Substitutions in a minibinder against a pilus assembly protein

The surface covered by this binder was a stretch of beta strands and a neighboring C-terminal loop on a pilus assembly protein from Enterobacteriaceae. The strands offered leucine, valine, cysteine and phenylalanine side chains among several arginines, while the loop was largely polar. All structures and outcomes here were computed predictions, and none came from a laboratory measurement.

Target sequence: MPQQHPGRLQVLVVDTRCERRLFSTTTPTDPETLARRFCTPDNCLVVVLRDNRFLFRLERAPGSHNRWHRGHRSRHQHLQDWLS

Starting minibinder, 76 residues: SNKHYFFFFDVPLGGEVIVRDENGKPLVVVRVDKDGNARVVRKLDVNVEVKSINVFKDEDGNTYVLVVVRVEEEDQ

Backbone model:
Amino acid sequence: MPQQHPGRLQVLVVDTRCERRLFSTTTPTDPETLARRFCTPDNCLVVVLRDNRFLFRLERAPGSHNRWHRGHRSRHQHLQDWLS
Amino acid sequence: SNKHYFFFFDVPLGGEVIVRDENGKPLVVVRVDKDGNARVVRKLDVNVEVKSINVFKDEDGNTYVLVVVRVEEEDQ
């Protein structure tokens, strides 16, 4: 039995300077569609939460301006190249 | 010059992980306690600054940690 779920999506964004910003919305939207709006050259990591629970993350491929992939279980990424 | 790293990984409660750079050099040790709090328990490189730690849980109770560090490298 489905219940009305307020569904707060949060997007934690890490930019190329390693600064974190948190955005949230209760507007119904597809989580991946929302997350991809933050997949810009200024950013390197997008983490998506629903109701404070982790759903998935997108990582920008090193050396690419626009290729973004879903992150796997454990990963690190060197950010220096994006600051130059 | 400075290098910045983010690390996103799952860690069981009570577990530790060694955070390494792209060459495998150990930078810091991070522990997640039984309550799900993450902290740096040891810096393994004197040039490392931990910028931030975030902890996330999914619906299955898995714990994930985001660690952002800065590493100052020597010139030439």

In the starting design, the binder's first strand ran along the target's loop, while its fifth and sixth strands met the target's strands. Each variant was made from the incumbent, meaning the best design up to that point, and was compared with it. Substitutions were carried forward only when the variant ranked higher.

The first variant changed D to E at position 58, in the fifth strand, and in predicted binding the advantage went to the incumbent. The aspartate had rested against target F54, whereas the glutamate could not be placed reliably. Both carry a negative charge, so the extra methylene group may have been a poor fit, though the uncertain structure could not confirm this.

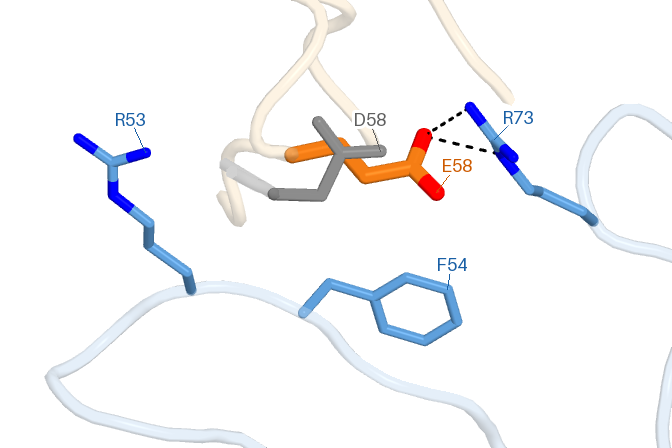
D to E at binder position 58, with the old side chain in gray, the new one in orange, and target R53, F54 and R73 in blue. Only one of the repeated predictions is pictured each time, with dashes for its possible hydrogen bonds; the description keeps to bonds found in a majority of the models.

Relative to the incumbent, H to E at position 4 with F to V at position 7 seemed to leave predicted complex formation about the same. In the first strand, binder H4 had touched target C18, L79 and L83 and shared a backbone hydrogen bond with L79, but E4 kept only C18. Position 7 moved from target H76 to Q77 and L79. Neighboring contacts shifted too, suggesting that the strand and loop could meet in more than one way.

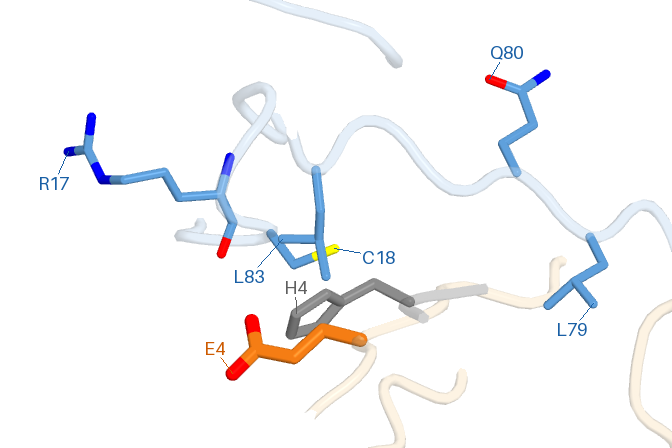
H to E at binder position 4, with target R17, C18, L79, Q80 and L83.

According to the modelling, F to Q at position 9 with R to H at position 20 left binding essentially unaffected. Binder F9 had leaned on target S74, while Q9 only grazed target H76 and Q77. Binder position 20, in the second strand, traded a faint contact with target H76 for one with L79. Both positions appeared peripheral, which may explain their tolerance.

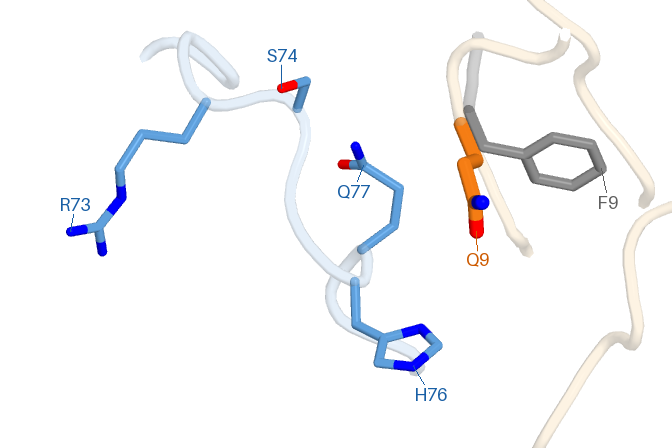
F to Q at binder position 9, with target R73, S74, H76 and Q77.

The bottom line on K to V at position 57 was improved predicted binding, and this variant became the incumbent. Either residue made the same backbone hydrogen bond with target F54, and the first strand lost contacts with target S74, R75 and H76, so the contacts did not explain the gain. Valine's branched side chain favors beta structure, and it may have steadied the fifth strand where it paired with the target.

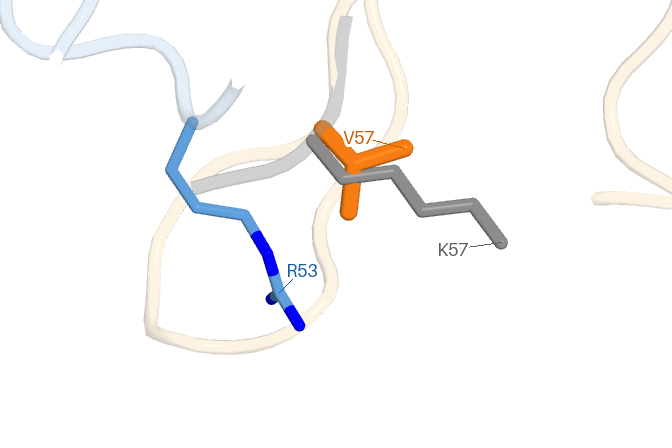
K to V at binder position 57, with target R53.

When K to R at position 3 and R to F at position 20 were set against the incumbent, predicted binding favored the incumbent. Binder K3, which by now lay against target D81, gave way to an arginine against W82. Binder R20 had hydrogen bonded through its backbone to target Q77, which F20 merely brushed. Binder F56 also lost target L12. Any of these changes could have contributed.

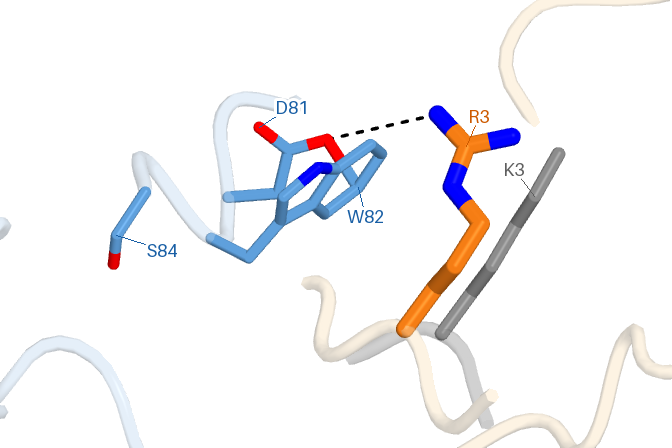
K to R at binder position 3, with target D81, W82 and S84.

Compared with the incumbent, F to L at position 8 with N to W at position 54 seemed to strongly disfavor complex formation in the prediction. Binder F8 had packed against target F54 and R57, and binder N54 had hydrogen bonded to target R20. Neither replacement had a dependable position. Losing a flat ring at one site or putting a bulky one at a polar contact could each have been responsible.

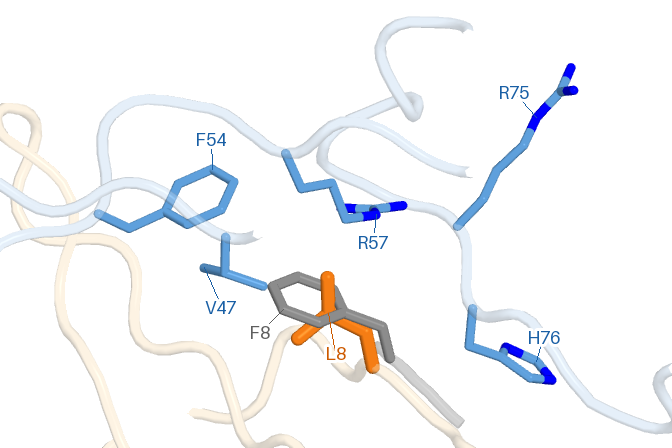
F to L at binder position 8, with target V47, F54, R57, R75 and H76.

By the structural prediction, F to Y at position 8 left binding about where it was. The tyrosine lost the contacts with target F54 and R57 and found no consistent partner. Elsewhere, binder K51 gained a salt bridge with target E19 and binder V68 reached target V14, which may have offset the loss. Phenylalanine stayed.

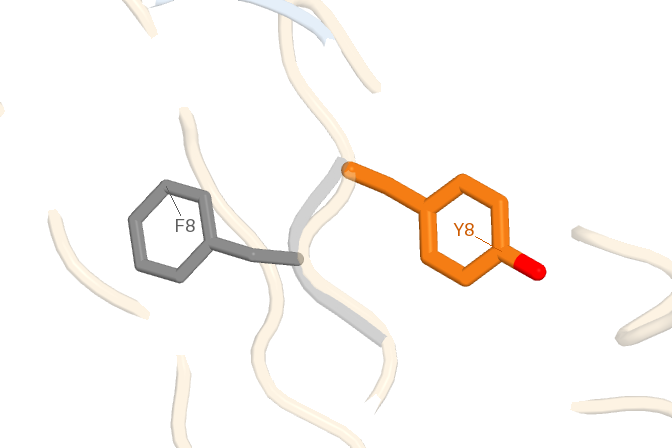
F to Y at binder position 8, with the old binder laid onto the new pose and no target residue near enough to draw.

The verdict on L to F at position 66 was much poorer predicted binding. This sixth-strand leucine had sat against target L45, and the phenylalanine could not be located with confidence. Both residues are hydrophobic, so the likely difficulty was shape, with a larger, rigid ring failing to fit where leucine had.

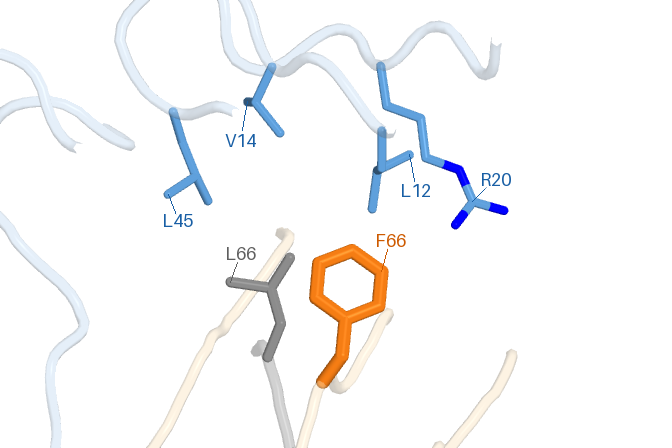
L to F at binder position 66, with target L12, V14, R20 and L45.

D to N at position 10 versus the incumbent was a tie in predicted binding. The aspartate had lain against target R75 and formed a salt bridge with it, while the neutral asparagine held no lasting contact. New salt bridges from binder K51 to target E19 and from binder D58 to target R73 may have compensated.

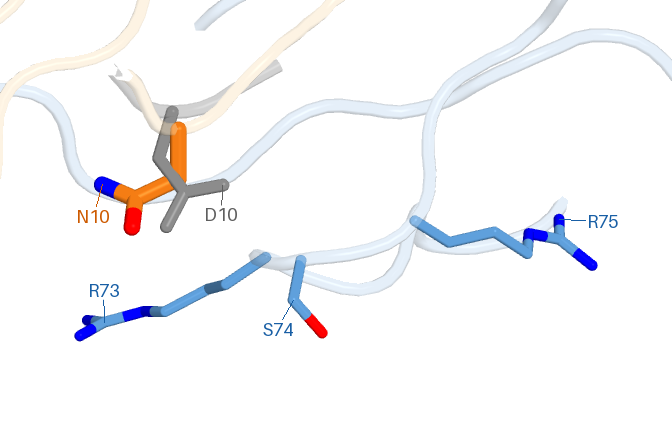
D to N at binder position 10, with target R73, S74 and R75.

Relative to the incumbent, F to Y at position 6 with F to H at position 9 seemed to favor modelled complex formation, and both were carried forward. Binder F6 had touched target C44, L45, H78 and Q80, whereas Y6 touched only L45 in this comparison. Position 9 stayed marginal near target R75, and binder K51 gained a salt bridge to target E19. More polar rings may have suited the polar loop, but the local contacts did not explain the gain, and neither substitution was tested alone.

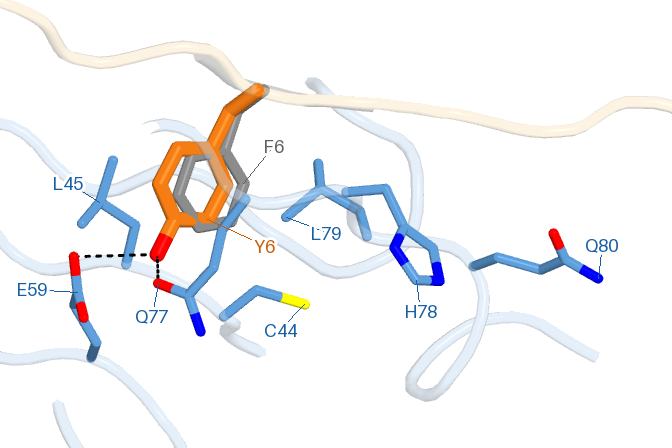
F to Y at binder position 6, with target C44, L45, H78 and Q80 among the residues drawn.

According to the model, F to I at position 8 with D to L at position 58 greatly decreased binding. Both original residues had contacted target F54, with F8 also reaching target R57, and neither replacement settled into a trustworthy arrangement. The pair removed a ring and a charge from around the same target residue, and this comparison could not separate their effects.

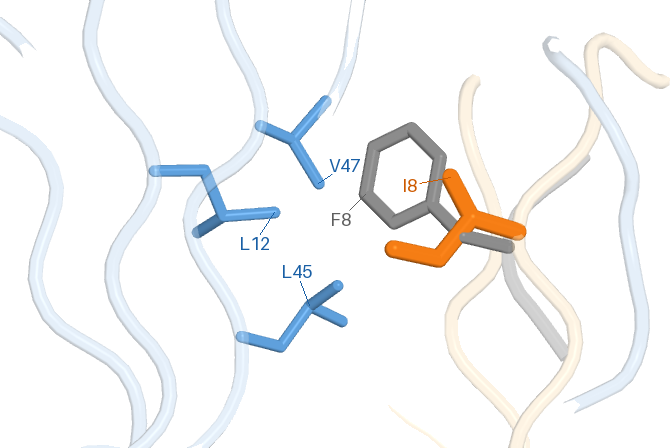
F to I at binder position 8, with the old binder laid onto the new pose, and target L12, L45 and V47.

For F to V at position 56, the result was far poorer predicted binding. From the fifth strand, the phenylalanine had spanned target V47, L49 and F54. Valine kept L49 and F54 but lost V47. Binder Y6, N54 and V68 picked up target W82, L12 and V14, respectively, without making up the difference, which suggested that this hydrophobic patch needed a large side chain to cover it.

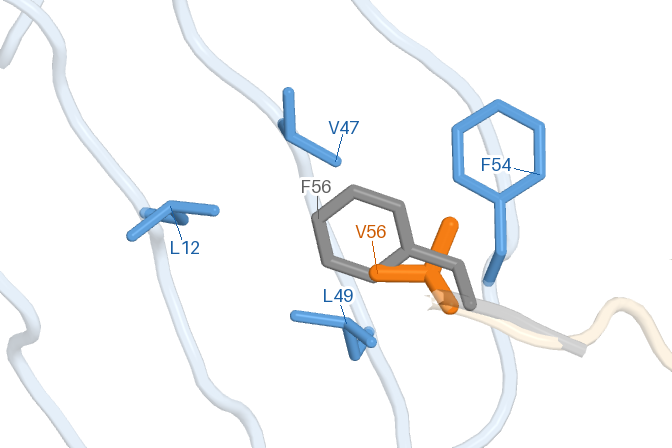
F to V at binder position 56, with target L12, V47, L49 and F54.

With V to L at position 68, the advantage in predicted binding went to the variant, which became the incumbent. The sixth-strand valine had reached only target C18, while leucine contacted V14, C18 and R20. Binder K51 also gained hydrogen bonds to the backbone of target R17 and C18. The longer side chain probably filled space that valine had left open.

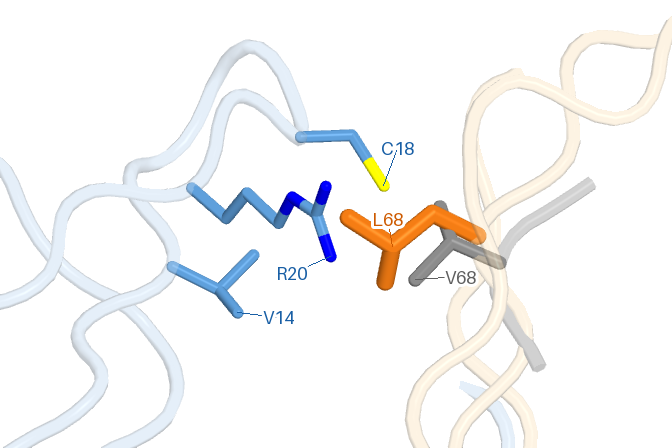
V to L at binder position 68, with target V14, C18 and R20.

Against that incumbent, K to R at position 3 with Y to I at position 6 seemed to leave predicted complex formation roughly unchanged. Binder K3 had a salt bridge with target D81 and touched L83, but R3 only skimmed target Q80. Binder Y6, now against target C44, L45 and Q80, gave way to an isoleucine against V14 and H78. In this pairing at least, position 6 apparently managed without a ring by finding other partners.

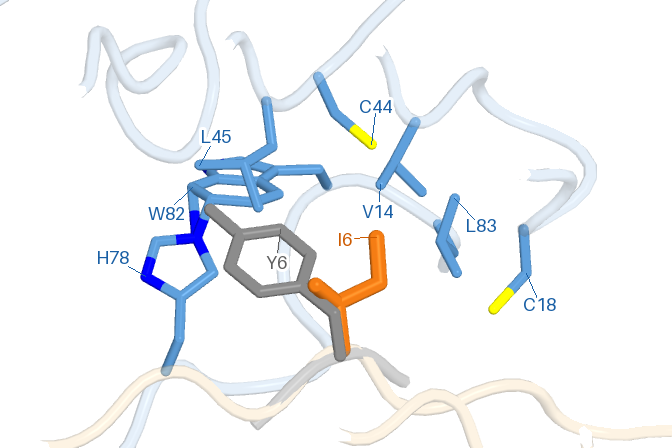
Y to I at binder position 6, with target V14, C44, L45 and H78 among the residues drawn.

In the structural model, L to A at position 68 decreased binding. Alanine retained target C18 but lost V14 and R20. Binder K51 also lost its hydrogen bond to the target C18 backbone, although binder S52 gained one to target R20. Leucine had now outranked both valine and alanine, consistent with a need for hydrophobic reach here.

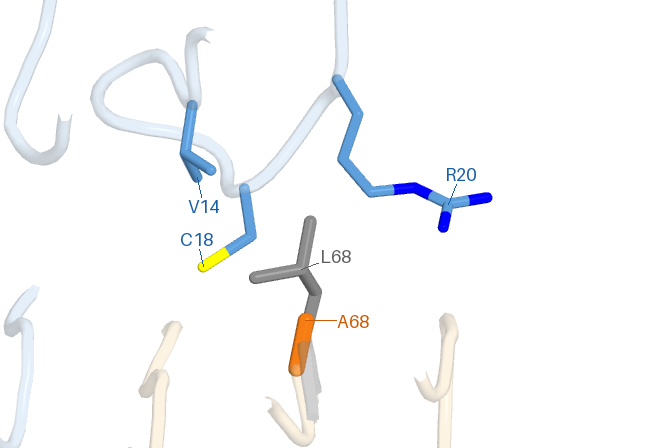
L to A at binder position 68, with target V14, C18 and R20.

The upshot of Y to V at position 6 with Y to Q at position 64 was poorer predicted binding. Position 6 exchanged target C44, L45 and Q80 for L79. In the sixth strand, binder Q64 preserved the tyrosine's hydrogen bond to the target R73 backbone but lost its contact with target F54. Reduced hydrophobic packing at either site was a plausible cause.

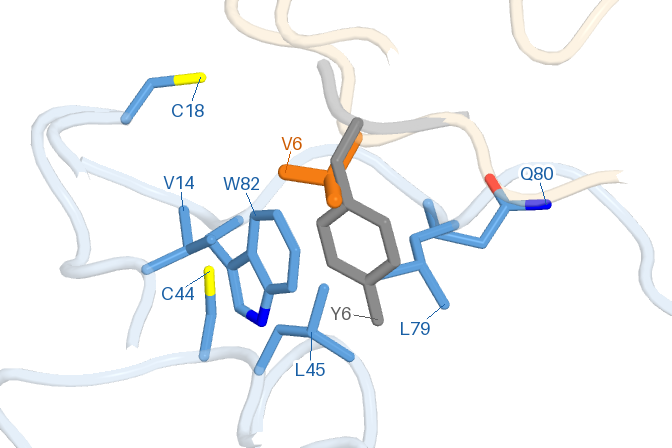
Y to V at binder position 6, with target C44, L45, L79 and Q80 among the residues drawn.

R to Q at position 20 drew level with the incumbent in predicted binding. The binder's arginine had only glancing contact with target Q77 and L79, and glutamine just reached Q77. Binder E59 gained contact with target R53, while binder Y64 lost its hydrogen bond to target R73. The positive charge at binder position 20 seemed to contribute little.

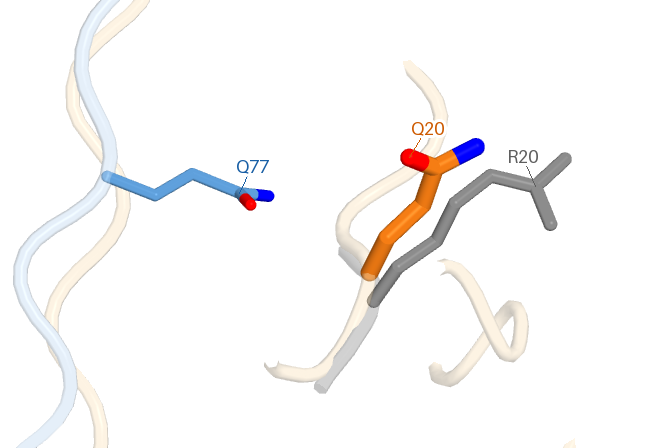
R to Q at binder position 20, with target Q77.

Relative to the incumbent, D to L at position 58 seemed to sharply disfavor predicted complex formation. The aspartate had rested on target F54 and formed a salt bridge with target R73, while the leucine's placement was uncertain. Leucine cannot pair with a charge, and glutamate had also fared worse, so both charge and length probably mattered. This substitution might have sufficed for the earlier loss alongside isoleucine at position 8, whose own effect remained unknown.

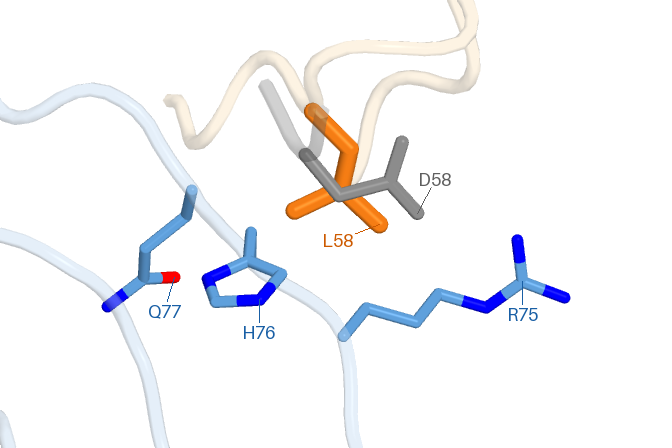
D to L at binder position 58, with the old binder laid onto the new pose, and target R75, H76 and Q77.

The best design overall combined F to Y at position 6, F to H at position 9, K to V at position 57 and V to L at position 68. It ranked far above the start in predicted binding, and its interface was modelled with confidence.

Final sequence: SNKHYYFFHDVPLGGEVIVRDENGKPLVVVRVDKDGNARVVRKLDVNVEVKSINVFVDEDGNTYVLVLVRVEEEDQ

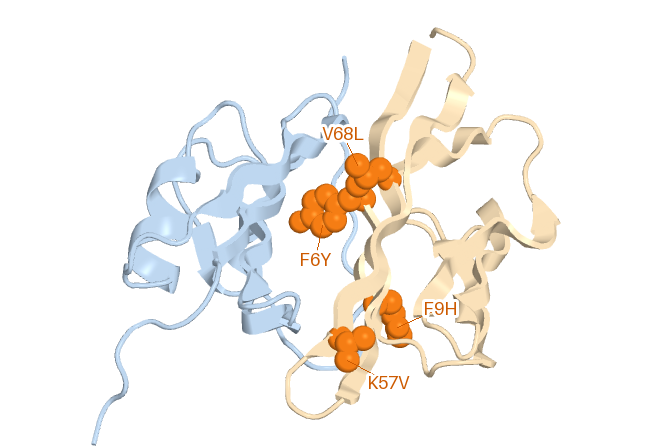
The whole final complex, with the target in pale blue, the binder in pale orange and the side chains that differ from the start as orange spheres.

The predictions favored a binder whose fifth and sixth strands carried well-sized hydrophobic side chains. Binder F56 covered target L12, V47, L49 and F54, binder L66 met target L45, and binder L68 reached target V14, C18 and R20. Valine was preferred to lysine at position 57, and position 58 favored a short, acidic aspartate beside target F54 and R73. Binder K51, N54 and Y64 added contacts with target E19, R20 and F54, respectively, though their individual importance was not isolated.

Along the first strand, the predictions favored Y6 and H9 as a pair and accepted either phenylalanine or tyrosine at position 8, while binder positions 4, 7, 10 and 20 showed room for variation. The clearest changes to avoid, as far as the predictions went, were shrinking position 56 or 68, putting a bulky ring at 66, and making the aspartate at 58 longer or hydrophobic.